Scientist: The target is a putative AraC family transcriptional regulator from Mycobacteriales, possibly just one domain of it: MGISSFHKQFRAVTAMSPIQYQKRIRLQEARLQLFKRPHDIAAVSHSVGYSSASQFSREYRREFGVAPSADALRMRQEGQATA

The starting antibody Fv, numbered sequentially along each chain, is: VH: QVQLQQSDAELVKPGASVKISCKASGYLVYLIGLHWVKQKPEQGLEWIGYIKLKNGKKKYNEKFKGKATLTADKSSSTAYMQLNSLTSEDSAVYFCKMLPYDYWGQGTTLTVSS VL: DIVMTQSQKFMSTSLGNRVSVTCKASQNIGTRLAWFQQKPGQSPKTLIYSASVRASGVPDRFTGSGSGTDFTLTINNVQSEDLAEYFCQQARRAPLTFGGGTKLEIK

Folding the sequences together gives this model.
Amino acid sequence: MGISSFHKQFRAVTAMSPIQYQKRIRLQEARLQLFKRPHDIAAVSHSVGYSSASQFSREYRREFGVAPSADALRMRQEGQATA
Amino acid sequence: QVQLQQSDAELVKPGASVKISCKASGYLVYLIGLHWVKQKPEQGLEWIGYIKLKNGKKKYNEKFKGKATLTADKSSSTAYMQLNSLTSEDSAVYFCKMLPYDYWGQGTTLTVSS
Amino acid sequence: DIVMTQSQKFMSTSLGNRVSVTCKASQNIGTRLAWFQQKPGQSPKTLIYSASVRASGVPDRFTGSGSGTDFTLTINNVQSEDLAEYFCQQARRAPLTFGGGTKLEIK
Repeated sequence: MGISSFHKQFRAVTAMSPIQYQKRIRLQEARLQLFKRPHDIAAVSHSVGYSSASQFSREYRREFGVAPSADALRMRQEGQATA
Repeated sequence: QVQLQQSDAELVKPGASVKISCKASGYLVYLIGLHWVKQKPEQGLEWIGYIKLKNGKKKYNEKFKGKATLTADKSSSTAYMQLNSLTSEDSAVYFCKMLPYDYWGQGTTLTVSS
Repeated sequence: DIVMTQSQKFMSTSLGNRVSVTCKASQNIGTRLAWFQQKPGQSPKTLIYSASVRASGVPDRFTGSGSGTDFTLTINNVQSEDLAEYFCQQARRAPLTFGGGTKLEIK
């Protein structure tokens, strides 16, 4: 099976390319890590493979519709409100 | 890709109990919490409580202690709310809500009919 | 409990107008306030959190302002799809109480 046929089959099942799928998994893992460590955005971005904070923020915002810093603030505030 | 799917509408008699489910789809087993909200027709919204899927930690609005019991099944990514000793005052739409994604379930209509 | 009051239950306006929905907290909640939109037969949708931060996909014409006890949701250039009920909710302390709602009608 050629690379083109694999990508077509992968997209038919997942509705995205393999590279897009890998990015989504990485960003979902980053968001989960941010829930655990909402004060530690830089460490979270590094732990999932980003070397550029600006690239992380752009891709995170594109995926989740909110900047990592704003998301982390909300996570901290909810923890306080329900503590 | 993130969805909260609630169980179907229920029609029940006074005095019965009901268990409403809220299933999180995808990779979201690790989310901080699911909140439950009650809405009666032409009434406001009331916060019932929350539960964390990961560890079962929960907190209730005092108004709903004894009425509602929140549980979670981590392996199925599902939260449950049991409502006991049902009366007509419990007839409402019940929503589950997830943070930080700002997702709401579709709502579960409960009708308690004498 | 922190009581959230929306003094206007109903508001009417025309397309293109600016409308302000108000919400008052019984105690200082800082900026820990969210605004929700609910259209008939639908689940609520988050518009604003932390008093002024727009949620994903919310148009720029929705703005939130205020801190402490007095909060405002402003809708500029009202569109027909803005026909809905609007609720505030405090996120300062459990129970996380809601305002009574303001129903926006478009003439």

Colleague: All the structures and changes in binding we discuss are predictions, not measurements.

Scientist: VH Ile32, in CDR-H1, rests against target Phe35 and Met75. What does p.Ile32Met do?

Colleague: It is predicted to be neutral. Methionine keeps the contact with Phe35 but loses Met75, and VH Leu31 takes over from VH Tyr30 against target Leu32. One hydrophobic side chain seems to serve about as well as the other, so the starting design stays.

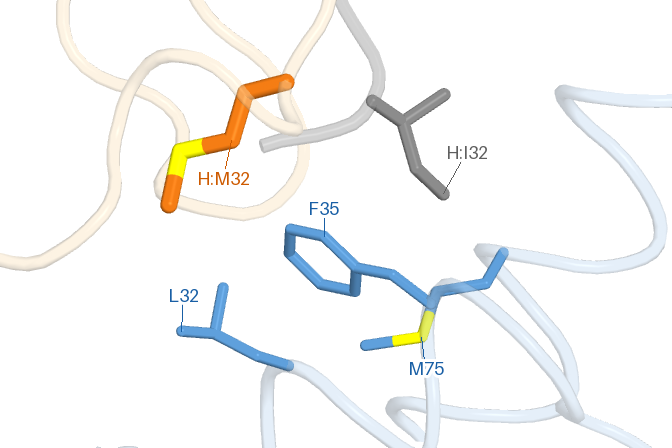
VH p.Ile32Met near target Leu32, Phe35 and Met75, with the old side chain gray, the new one orange and target residues blue. Dashes in these pictures mark polar contacts in a single prediction; a bond that most other predictions lack is treated as absent in the text.

Scientist: What about VH p.Leu31Tyr with VL p.Tyr49Ala? Leu31 has no consistent contact, while Tyr49, in the framework, lies against target Arg74.

Colleague: The pair is predicted to be tolerated, with no gain, and is not kept. Tyr31 reaches target Leu32, Phe35 and Lys36, and Ala49 still touches Arg74. A ring added in one place may offset a ring removed in another, but the effects cannot be separated.

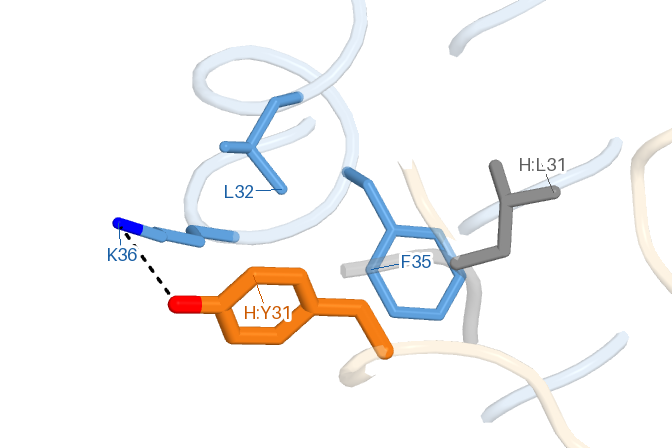
VH p.Leu31Tyr with target Leu32, Phe35 and Lys36.

Scientist: VH Pro100, in CDR-H3, touches target Arg31 and Met75. VL Arg32, in CDR-L1, touches target Gln77 and hydrogen-bonds to Gln80. Suppose we combine VH p.Pro100Ser and VL p.Arg32Tyr.

Colleague: Predicted affinity is about the same, so the starting design stays. The model cannot place this variant reliably, which leaves its contacts unknown.

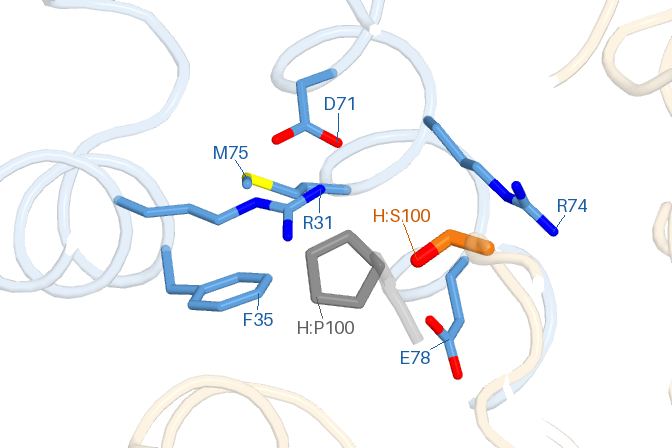
VH p.Pro100Ser, laid onto the earlier design's pose, with target Arg31, Phe35, Asp71, Arg74, Met75 and Glu78.

Scientist: And VH p.Lys54Asn, in CDR-H2, where the lysine makes no lasting contact with the target?

Colleague: That is predicted to be neutral and is not carried forward. Asparagine makes no lasting contact either, so the lost positive charge probably matters little here.

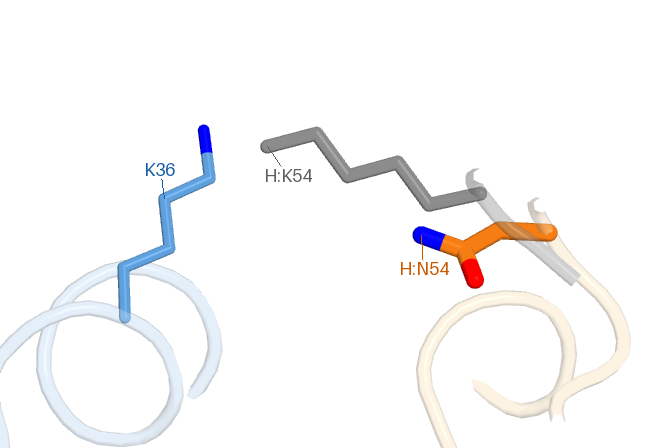
VH p.Lys54Asn with target Lys36.

Scientist: VL Leu96, in CDR-L3, only grazes target Ala81 and Thr82. How does p.Leu96Ile fare?

Colleague: It is a poorer predicted binder, with no dependable pose. Isoleucine branches closer to the backbone and might disturb the loop or the nearby pairing of VH and VL, but that is conjecture.

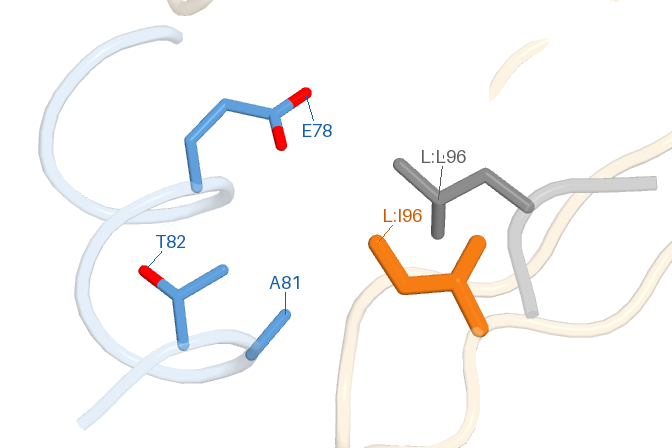
VL p.Leu96Ile with target Glu78, Ala81 and Thr82.

Scientist: Take VH p.Leu31Gln with VL p.Tyr49Leu. Again, Leu31 has no regular partner and Tyr49 meets target Arg74.

Colleague: Together they are predicted to be deleterious. The placement is uncertain, so contacts offer no explanation, and neither mutation can be singled out.

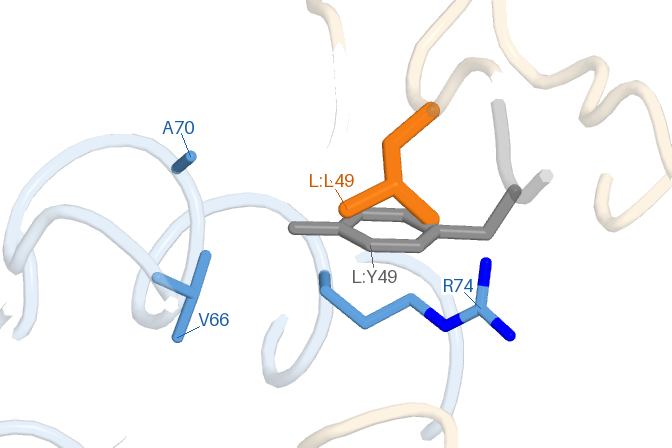
VL p.Tyr49Leu with target Val66, Ala70 and Arg74.

Scientist: VL Ala94, in CDR-L3, forms a backbone-to-backbone hydrogen bond with target Ala81. What happens with p.Ala94Gln?

Colleague: Predicted affinity is lower, and no clear pose emerges. Glutamine has the same backbone groups, so perhaps its longer side chain hinders the close approach that bond requires.

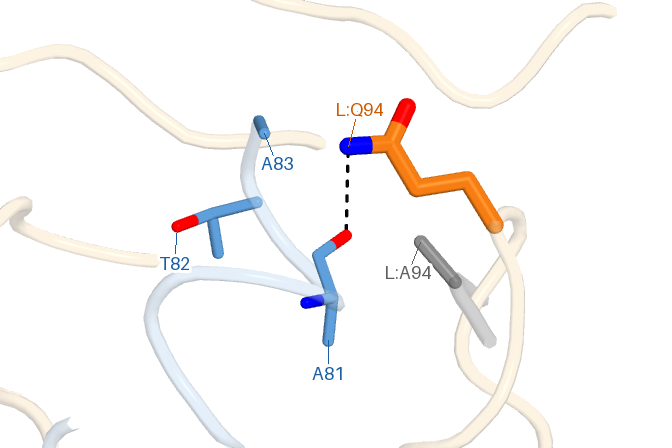
VL p.Ala94Gln with target Ala81, Thr82 and Ala83.

Scientist: VH Tyr27, in CDR-H1, leans on target Gln28, and VL Arg93, in CDR-L3, just brushes target Ala81. What of VH p.Tyr27Asn plus VL p.Arg93Phe?

Colleague: The combination is predicted to be damaging. It removes a ring from one loop and swaps a charge for a ring in another. Either could be responsible, and the pose is too uncertain to tell.

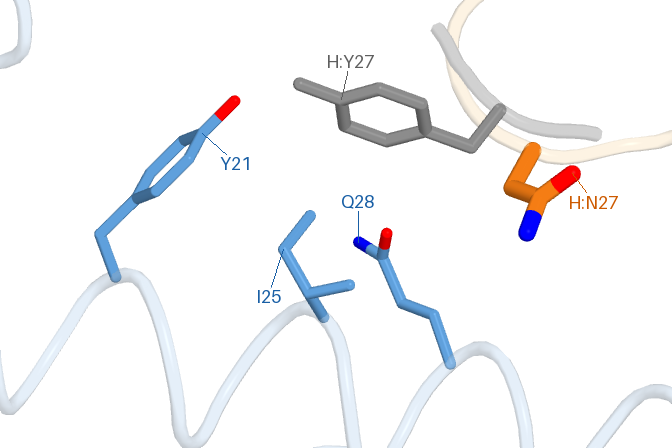
VH p.Tyr27Asn, laid onto the earlier design's pose, with target Tyr21, Ile25 and Gln28.

Scientist: VL Ser56, in CDR-L2, sits against target Gly65, and VL Leu96 is at the fringe of target Ala81 and Thr82. How about p.Ser56Gly with p.Leu96Ser?

Colleague: This design is a poorer predicted binder, without a trustworthy pose. Both substitutions tried at VL 96 accompany a predicted loss, suggesting that leucine has a structural role, though the flexible glycine could contribute here.

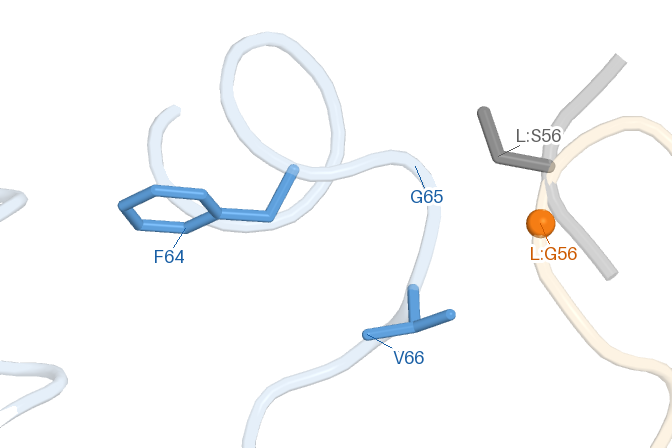
VL p.Ser56Gly with target Phe64, Gly65 and Val66.

Scientist: Back at VL Ala94, with its backbone bond to target Ala81, what does p.Ala94Glu give?

Colleague: It is predicted to be deleterious, again with an unresolved pose. Since uncharged glutamine also lowers predicted affinity, size is a simpler explanation than charge.

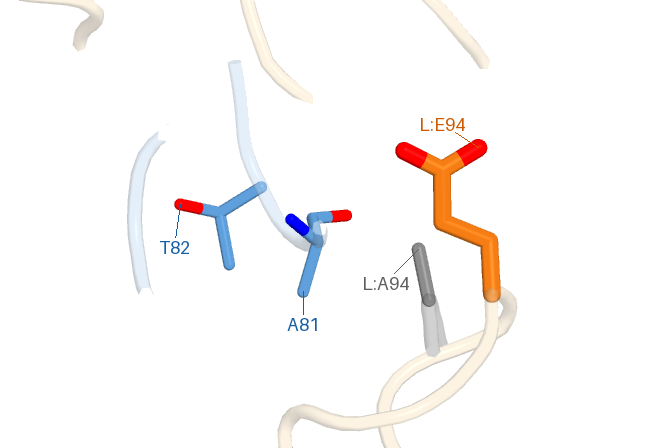
VL p.Ala94Glu with target Ala81 and Thr82.

Scientist: Suppose VH p.Ile32Met joins VL p.Tyr49Lys. The old residues touch target Phe35 and Met75, and target Arg74, respectively.

Colleague: Predicted affinity is lower, and the model finds no convincing placement. The methionine alone is predicted to be neutral, so suspicion falls on the lysine, which would put a positive charge beside Arg74.

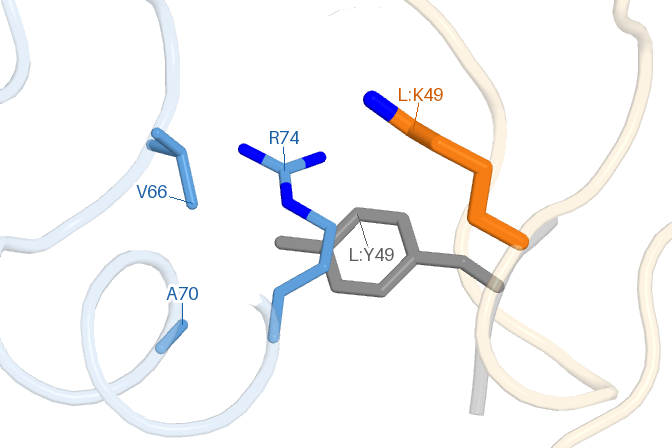
VL p.Tyr49Lys with target Val66, Ala70 and Arg74.

Scientist: VL Ala91, in CDR-L3, makes only glancing contact with target Gln77 and Ala81. What about p.Ala91Ile?

Colleague: It is predicted to be beneficial, and this becomes the best design so far. Isoleucine packs against target Glu78, and VL Thr31 gains a hydrogen bond to Gln77. The larger side chain probably fills space that alanine leaves empty beside this helix. Even a charged residue like glutamate has a hydrocarbon stretch to pack against.

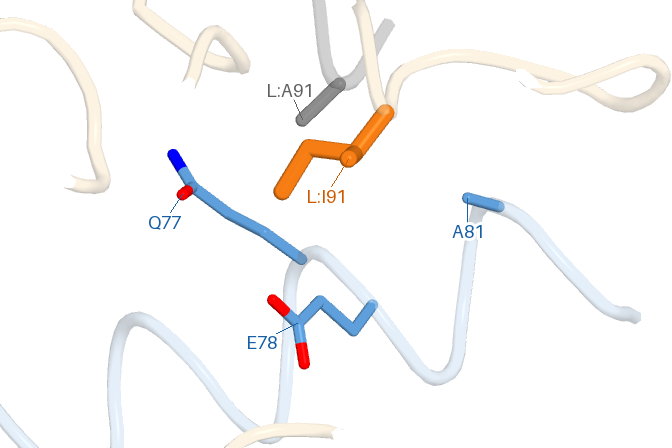
VL p.Ala91Ile with target Gln77, Glu78 and Ala81.

Scientist: In that design, VH Tyr101 of CDR-H3 hydrogen-bonds to target Arg31 and touches both it and Phe35. VL Val53 of CDR-L2 hardly reaches target Ala70. What do VH p.Tyr101Phe and VL p.Val53Ile do?

Colleague: Predicted affinity is higher, and both join the best design so far. Phe101 gives up the hydrogen bond but packs against target Arg31, Phe35 and Met75, while Ile53 settles onto Ala70. VH Leu31 also meets Phe35, though VH Pro100 loses a backbone bond to target Arg74. Better nonpolar packing plausibly outweighs the lost bonds, but the credit belongs to the pair.

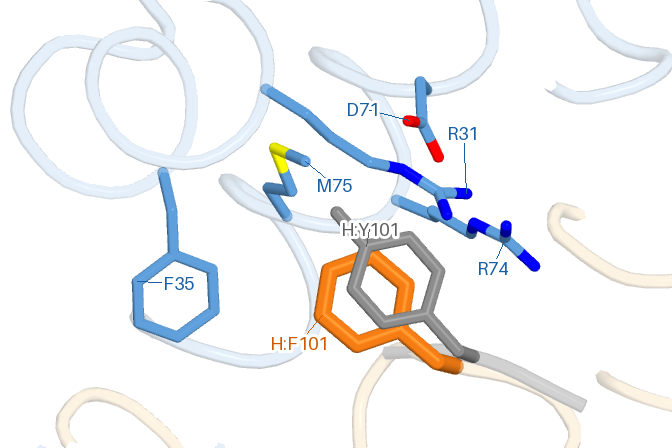
VH p.Tyr101Phe with target Arg31, Phe35, Asp71, Arg74 and Met75.

Scientist: VH Ile32 now has no stable contact, and VH Pro100 lies against target Phe35, Arg74, Met75 and Glu78. What if we make p.Ile32Leu and p.Pro100Ser?

Colleague: The result is predicted to be neutral, so neither is kept. Leu32 finds no stable partner. Ser100 hydrogen-bonds through its backbone to target Arg74 and Glu78, and through its side chain to Glu78, which also gains a bond from VH His35. These polar contacts may simply compensate for the proline's lost packing.

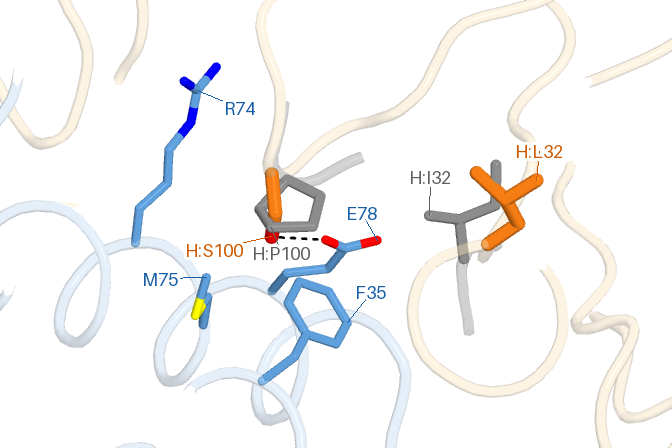
VH p.Pro100Ser and p.Ile32Leu with target Phe35, Arg74, Met75 and Glu78.

Scientist: VL Tyr49 now contacts target Val66 and Arg74. VL Ser56 touches target Gly65 and hydrogen-bonds to the Phe64 backbone. How do p.Tyr49His and p.Ser56Arg fare together?

Colleague: They are predicted to be damaging. His49 keeps Arg74 but loses Val66. Arg56 lies along Phe64 and Gly65 and bonds to the backbone of target Glu63 instead. VH gains some contacts too, so the loss is not readily explained, though the smaller ring or the cost of ordering a long arginine might contribute.

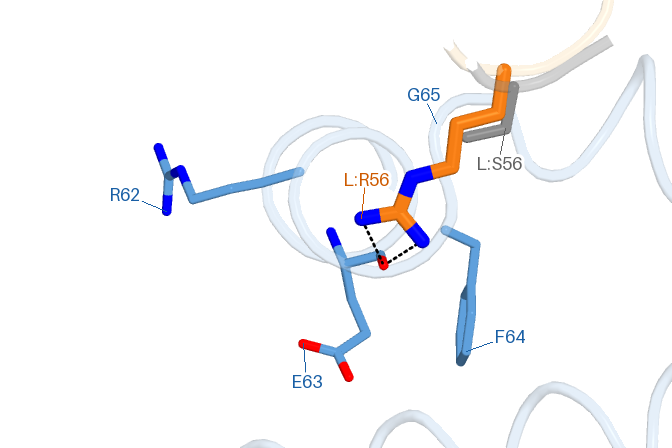
VL p.Ser56Arg with target Arg62, Glu63, Phe64 and Gly65.

Scientist: Consider VH p.Pro100Ser with VL p.Arg32Asn. The proline touches target Phe35, Arg74, Met75 and Glu78, while the arginine touches target Gln77 and bonds to Gln80.

Colleague: This is a better predicted binder and becomes the best design so far. Ser100 hydrogen-bonds to target Arg74 and Glu78 through both backbone and side chain, and packs against Arg74 and Met75. VH His35 gains a bond to Glu78, and the VH Leu99 backbone gains one to Arg74. Asn32 lets go of Gln80 and bonds to Gln77.

Unlike proline, serine has a backbone NH and a hydroxyl to offer this polar surface. Yet it brings no predicted gain with its other partners, so the short amide at VL 32 probably matters too, alone or in concert with it.

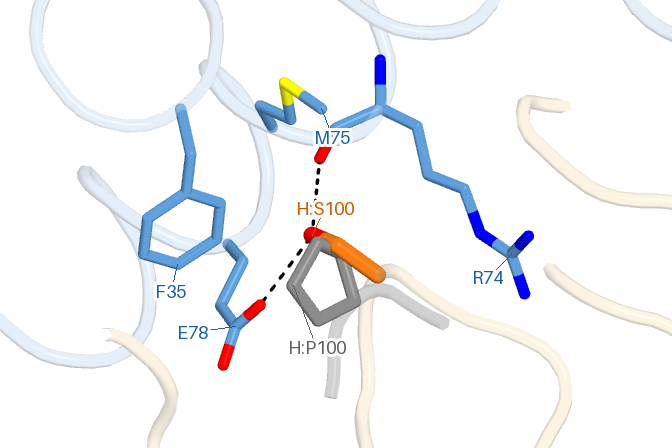
VH p.Pro100Ser with target Phe35, Arg74, Met75 and Glu78.

Scientist: VH Tyr27 now spans target Gln28, Arg31 and Leu32, with a hydrogen bond to Arg31. VL Tyr49 rests on target Arg74. What about VH p.Tyr27Ile with VL p.Tyr49Ser?

Colleague: Predicted affinity is lower. Ile27 retains only Gln28, and Ser49 scarcely reaches Arg74. The backbone bond from VH Leu99 to Arg74 disappears, as do the contact of VH Ser100 with target Met75 and the bond from VL Ser56 to target Phe64. Removing both rings seems to loosen the wider interface, although their shares are unknown.

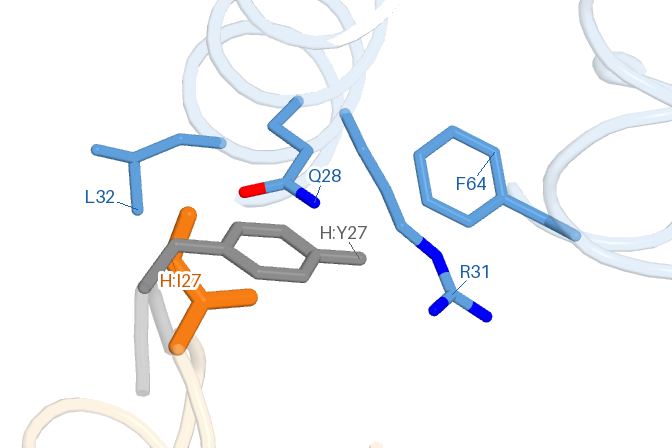
VH p.Tyr27Ile with target Gln28, Arg31, Leu32 and Phe64.

Scientist: VH Phe101 nestles against target Arg31, Phe35 and Met75, and VL Asn32 touches and bonds to target Gln77. What do VH p.Phe101Ile and VL p.Asn32Tyr give?

Colleague: The pair is predicted to be deleterious. Ile101 only skims target Arg31 and Arg74, and VH Ser100 loses its bond to the Arg74 backbone. Tyr32 touches Gln77 and Gln80, with its hydrogen bond going to Gln80. Isoleucine probably lacks the ring's reach toward Phe35 and Met75, but the tyrosine may share the blame.

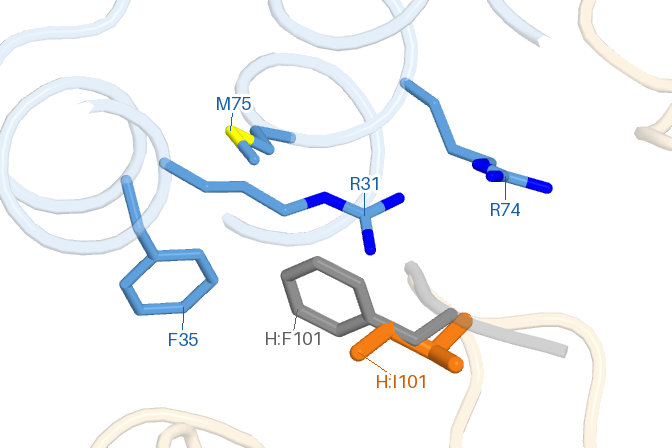
VH p.Phe101Ile with target Arg31, Phe35, Arg74 and Met75.

Scientist: Which design is best overall?

Colleague: The one carrying VH p.Pro100Ser and p.Tyr101Phe with VL p.Arg32Asn, p.Val53Ile and p.Ala91Ile. It is a far better predicted binder than the start, with moderate confidence in the modelled interface. Its sequence is: VH: QVQLQQSDAELVKPGASVKISCKASGYLVYLIGLHWVKQKPEQGLEWIGYIKLKNGKKKYNEKFKGKATLTADKSSSTAYMQLNSLTSEDSAVYFCKMLSFDYWGQGTTLTVSS VL: DIVMTQSQKFMSTSLGNRVSVTCKASQNIGTNLAWFQQKPGQSPKTLIYSASIRASGVPDRFTGSGSGTDFTLTINNVQSEDLAEYFCQQIRRAPLTFGGGTKLEIK

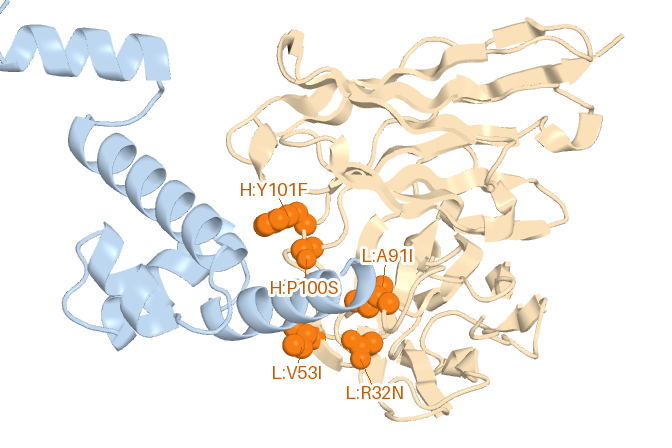
The whole final complex, with the target pale blue, the binder pale orange and side chains that differ from the start as orange spheres.

Scientist: So what does this target want from a binder?

Colleague: The predictions favor hydrogen bonds along the target helix bearing Arg74, Gln77 and Glu78, with nonpolar packing alongside. VH Ser100 bonds to Arg74 and Glu78, supported by VH His35 and the VH Leu99 backbone, while VH Asp102 forms a salt bridge with Arg74. Short polar side chains at VL 31, 32 and 50 meet Gln77. Near the target's end, VH Tyr50 and Lys59 bond to the backbone of Thr82 and Ala83.

For packing, they favor an aromatic ring at VH 101 against target Arg31, Phe35 and Met75, tyrosine at VH 27 beside Gln28, Arg31 and Leu32, and isoleucines at VL 91 and 53. Of the mutations kept, only VL p.Ala91Ile shows its predicted benefit in isolation.

They argue against long polar side chains at VL 94, replacing VL Leu96, and putting lysine at VL 49 beside target Arg74. Keeping VL Tyr49 and Ser56 looks prudent, although that evidence comes from paired mutations, and alanine at VL 49 is predicted to be tolerated in one pairing.